Mutating an antibody Fv against a DUF2789 domain-containing protein

The target is a DUF2789 domain-containing protein from Pseudomonadaceae: MEMPIHKLSTLFDQLGLKSDPASIDAFIGSHMLPDGIKVSEAPFWSPSQAALLKEELLDDADWAPIVDELNERLHPRH

The starting Fv, numbered sequentially along each chain, is: VH: EVQLQQSGPELVRPGASMKISCKASGYTFTDYLMNWVKQSHGKNLEWIGLINPSNGLTSYNQKFKGKATLTVDKSSSTAYMELLSLTSEDSAVYYCARVDNRLPQEMRIDYWGQGTTLTVSS VL: QAVVTQESALTTSPGETVTLTCRSSTGAITAANVVNWVQEKPDHLFTGLIGGTSDRLPGVPARFSGSLIGDKAALTITGAQTEDEAIYFCALLINIQWVFGGGTKLTVL

All structures and effects on binding described here are computed, and none has been tested experimentally.

1. The first design is VL A31T+N95G+I96L. Initially, A31 has no stable target contact, N95 rests against target M32, and I96 meets target H31, L33 and F44 while hydrogen-bonding to S30, backbone to backbone. The design is superior by the score and becomes the parent. G95 forms a backbone hydrogen bond with target G29, L96 exchanges target L33 for P43, and T31 stays unengaged. Glycine's flexibility may help CDR-L3 settle, though no mutation can be credited alone.

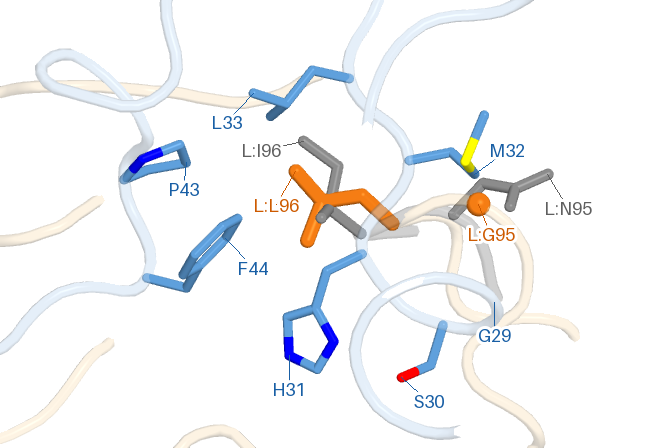
VL I96L and N95G are shown near target G29, S30, H31, P43 and F44, with old side chains gray, new ones orange and target residues blue. The close-ups each come from a single predicted structure, whose polar contacts are dashed; the discussion ignores those that don't recur across predictions.

2. VH N52K+N101A with VL V34Y replaces two asparagines that hydrogen-bond to the target backbone, N52 at P43 and W45 and N101 at F44. V34 only grazes target S30 and H31. The combination is computed to be strongly unfavorable. No reliable binding pose emerges, perhaps because those bonds are lost or the tyrosine crowds the interface.

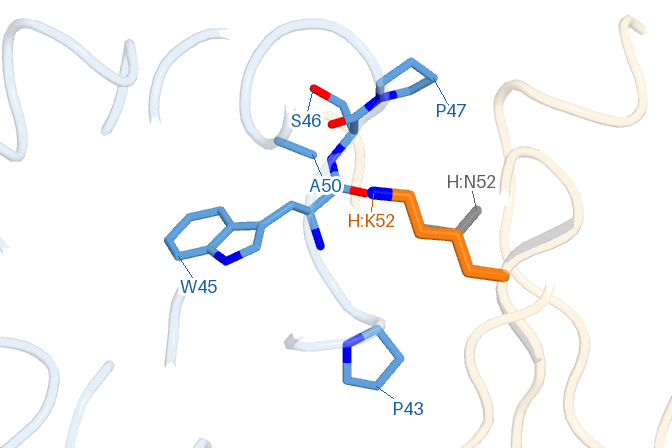
VH N52K is overlaid on the parent's pose near target P43, W45 and P47.

3. In VH T30I+L103Y with VL I94L, the main contact at stake is between L103 and target L17. T30 brushes target P47, and I94 brushes target G29 and S30. By the score, this design is inferior. Y103 finds no stable partner, VH P104 loses target Q49, and VL L93 loses target H31, so sparser packing is a plausible cause.

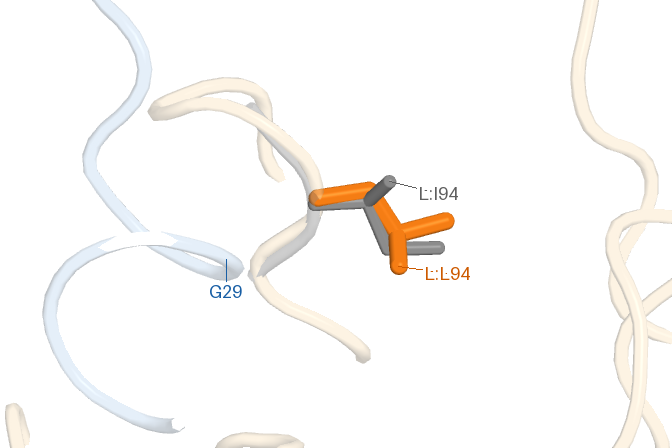
VL I94L is shown beside target G29.

4. VH N101E with VL L93F+I94P alters N101's bond to target F44, L93's packing against target S30 and H31, and the marginal contacts of I94. The result is far inferior by the score, with no dependable pose. Glutamate cannot donate a hydrogen bond as asparagine does, and proline may distort CDR-L3.

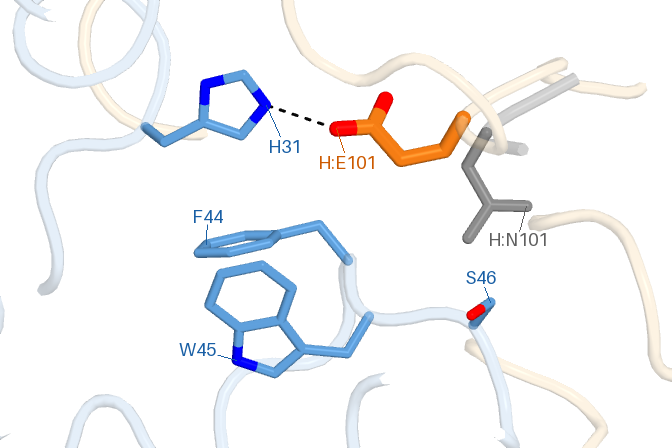
VH N101E appears with target H31, F44, W45 and S46.

5. VL L96I restores the starting residue where leucine contacts target S30, H31, P43 and F44. This reversion is computed to be highly unfavorable, and the Fv can no longer be placed with confidence. Isoleucine did engage the target in the starting design, so its branching near the backbone may fit poorly only in the altered loop, next to VL G95.

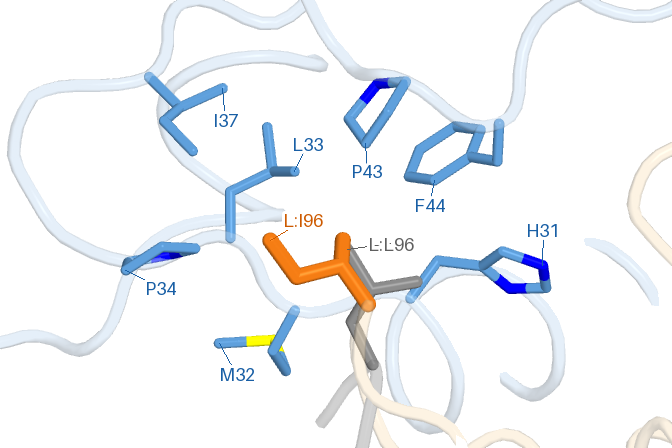
VL L96I is shown among target H31, L33, P43 and F44.

6. Next comes VH R102T+P104I with VL L96Y. R102 skims target Q49, P104 lies against target L17, W45 and Q49 with a backbone bond to H31, and L96 covers target H31, P43 and F44. The score rates the design far inferior. Its pose is uncertain; losing proline's rigidity or adding tyrosine's bulk could be responsible.

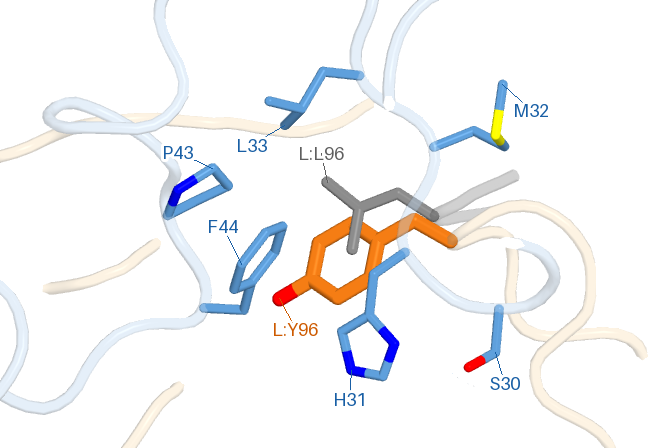
VL L96Y appears near target S30, H31, P43 and F44.

7. VH S59P+R102Y with VL G95F changes two residues that lightly touch target P43 and Q49, respectively, and the glycine bonded to target G29. The mutations are computed to be unfavorable. Yet P59 now packs against target P43, and F95 keeps the backbone bond while contacting target G29 and M32. These contacts do not explain the decline.

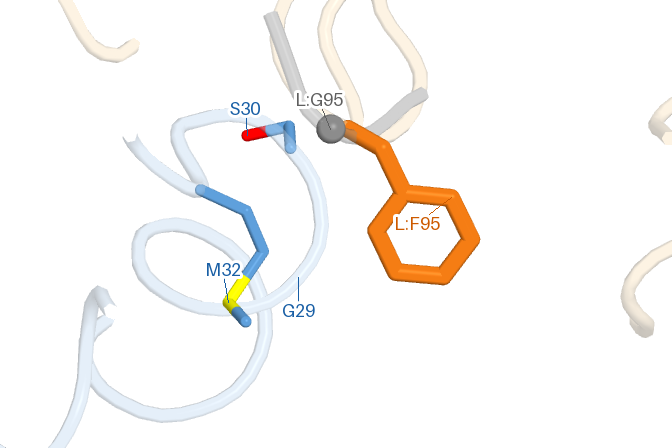
VL G95F is shown with target G29, S30 and M32.

8. VH L33F+L103R is paired with VL I94L. In the parent, VH L33 grazes target P43 and F44, L103 leans on target L17, and I94 just reaches target G29 and S30. This design is markedly inferior by the score and has no trustworthy pose. A bulky ring at VH 33 or a charge beside target L17 might be poorly accommodated.

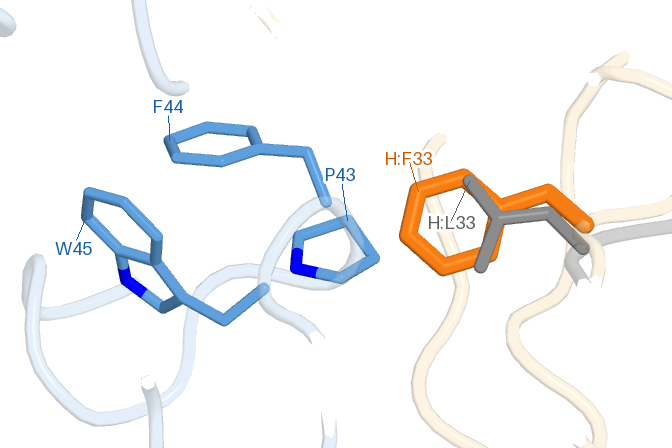
VH L33F appears beside target P43, F44 and W45.

9. VH T30D+L33I+N52E replaces T30, near target P47, L33, near target P43 and F44, and N52, bonded to the backbone of target P43 and W45. The score is essentially unchanged, and the parent stays. The pose shifts: I33 and E52 both touch target P43, the N52 bonds disappear, and VH N101 bonds to target P43 instead of F44. The rearrangement may offset the losses.

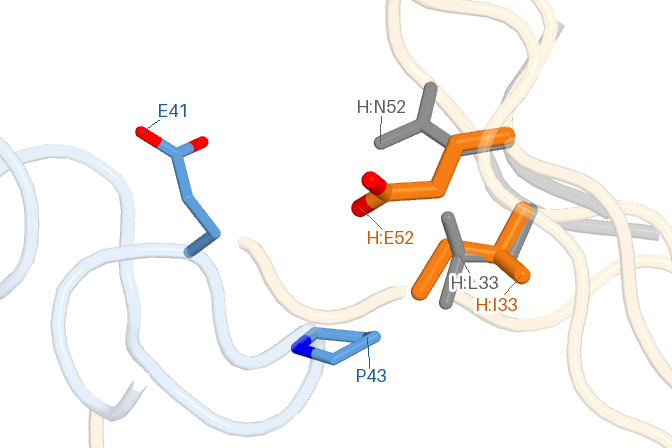
VH N52E and L33I are shown near target E41 and P43, with the parent overlaid on the new pose.

10. VH L57E+L103I with VL G95V affects L57's packing against target E41 and P43, L103's contact with target L17, and G95's bond to target G29. The computed effect is very unfavorable. Without a reliable pose the cause is uncertain, but E57 could repel target E41, and valine could restrict CDR-L3.

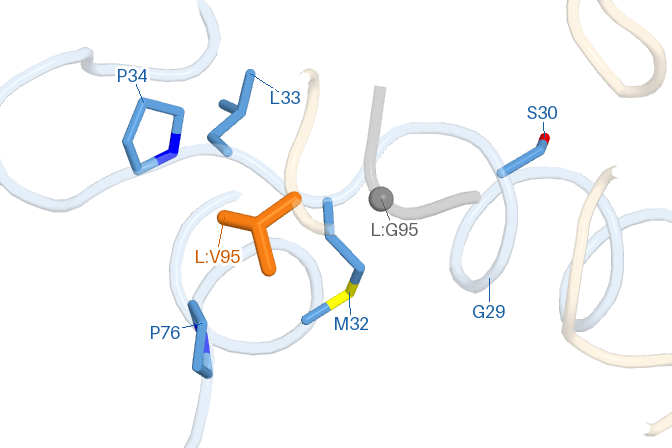
VL G95V appears near target G29, S30 and M32.

11. VH E106Q with VL A32H+L93Q neutralizes the salt-bridge partner of target K18 and replaces A32, which grazes target A26, and L93, which rests on target S30 and H31. The design is far inferior by the score. No convincing pose is found; losing the charge or the nonpolar leucine may contribute, but the effects cannot be separated.

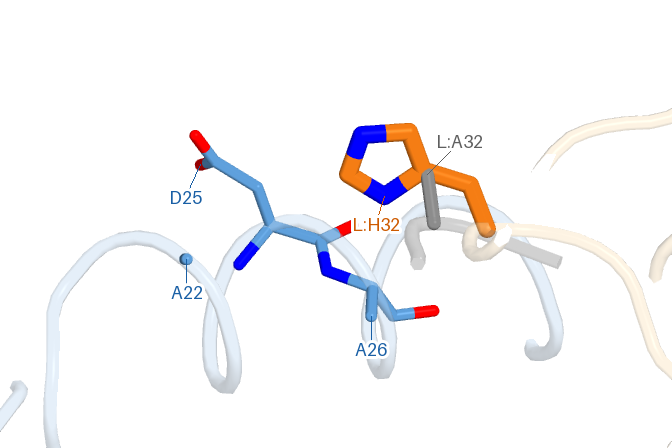
VL A32H is shown with target A22, D25 and A26.

12. VL A32Y alone enlarges the alanine that scarcely reaches target A26. The mutation is computed to be favorable and is carried into the new parent. Y32 lies against target A22, S23 and A26, suggesting that its ring covers helical surface that a methyl group leaves exposed.

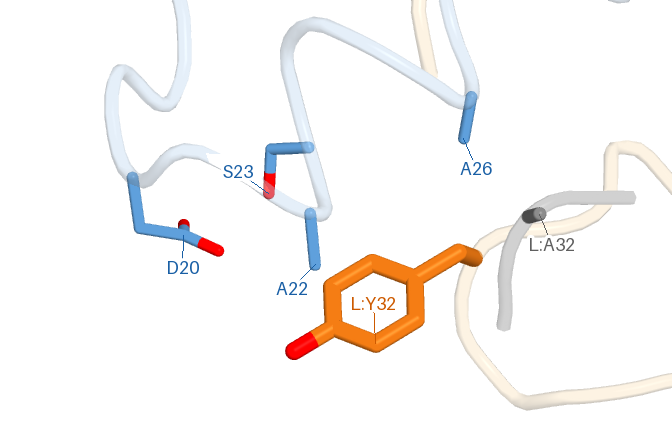
VL A32Y appears near target D20, A22, S23 and A26, with the preceding parent overlaid on the new pose.

13. VL V34T swaps a methyl for a hydroxyl in a residue that only brushes target S30. By the score it is far inferior, and the pose becomes unreliable. So slight a contact does not explain this; valine may instead support the surrounding loops.

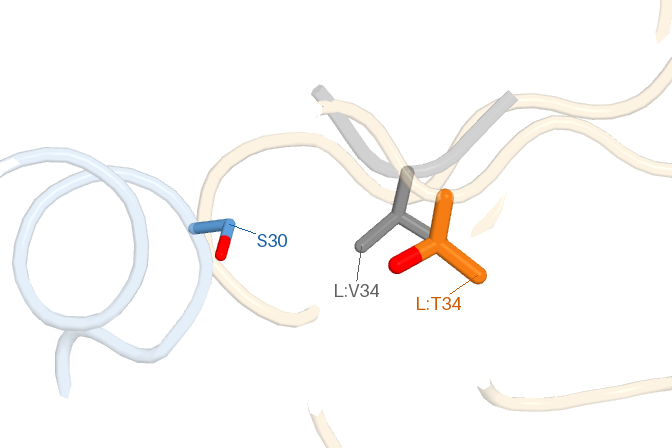
VL V34T is shown beside target S30.

14. VH L33M+E106D+M107E changes L33, at the edge of target P43 and F44, E106, salt-bridged to target K18, and M107, which touches target F44. The design is superior by the score and becomes the parent. M33 packs against target P43 and E107 hydrogen-bonds to target H31. These gains may outweigh the salt bridge lost with D106 and some packing lost nearby, although their separate contributions are unknown.

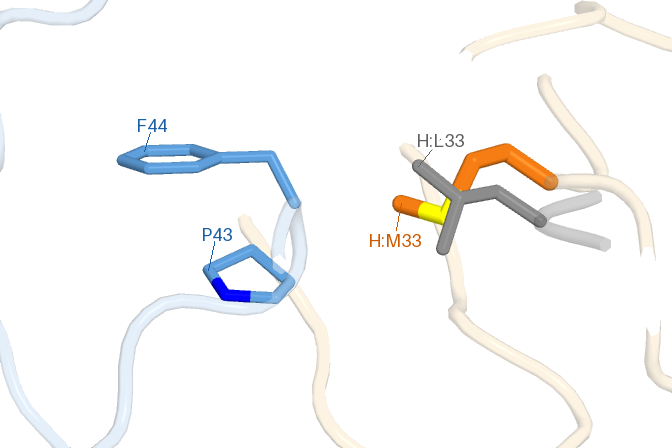
VH L33M appears with target P43 and F44.

15. In VH T58V with VL L93F+G95D, T58 starts out skimming target I37 and P43, L93 touching target S30 and H31, and G95 bonded to target G29. The set is computed to be strongly unfavorable. F93 retains only target H31, the backbone bond from D95 moves to target S30, and VH M33 loses target P43. CDR-L3 may be seated less well.

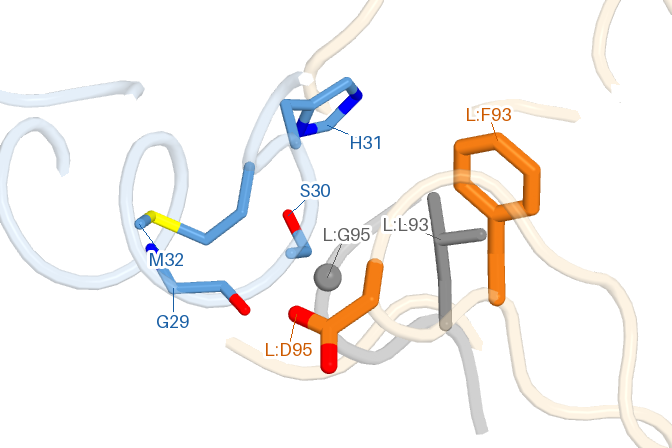
VL G95D and L93F are shown near target G29, S30, H31 and M32.

Design 14 is the best overall and is far superior to the start by the score, with a confidently predicted interface. It carries VH L33M+E106D+M107E and VL A31T+A32Y+N95G+I96L.

Its sequence is: VH: EVQLQQSGPELVRPGASMKISCKASGYTFTDYMMNWVKQSHGKNLEWIGLINPSNGLTSYNQKFKGKATLTVDKSSSTAYMELLSLTSEDSAVYYCARVDNRLPQDERIDYWGQGTTLTVSS VL: QAVVTQESALTTSPGETVTLTCRSSTGAITTYNVVNWVQEKPDHLFTGLIGGTSDRLPGVPARFSGSLIGDKAALTITGAQTEDEAIYFCALLIGLQWVFGGGTKLTVL

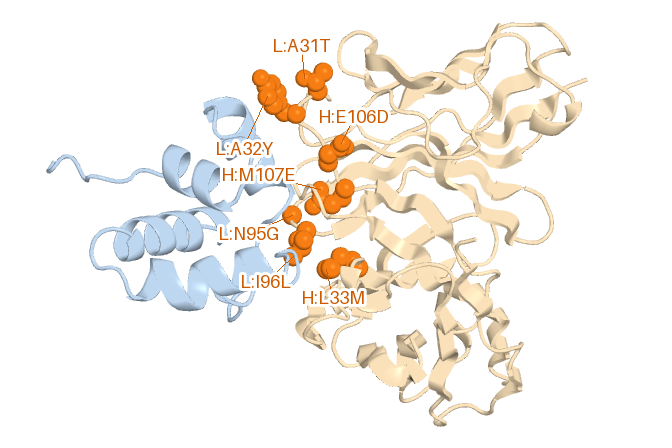
The whole final complex shows the target in pale blue, the binder in pale orange and the side chains changed from the start as orange spheres.

The predictions favor nonpolar side chains around target P43 and F44, supplied by VH M33, L50 and L57 and VL L96, with VH N52 and N101 bonding to the nearby target backbone. VH P104 and Q105 cover target L17 and F27, while VH E107 gives target H31 a polar partner. Along target G29 to H31, the preferred CDR-L3 has leucines at VL 93 and 96 and glycine at 95. Tyrosine at VL 32 extends the interface to target A22 and S23.

The clearest mutations to avoid in this setting are VL L96I and V34T, each tested alone. Larger residues at VL 95 and replacements of VL L93, VH N101 or VH L103 also look unfavorable, though that evidence comes only from combinations. The salt bridge to target K18 appears dispensable, and extra contacts alone do not ensure stronger predicted binding.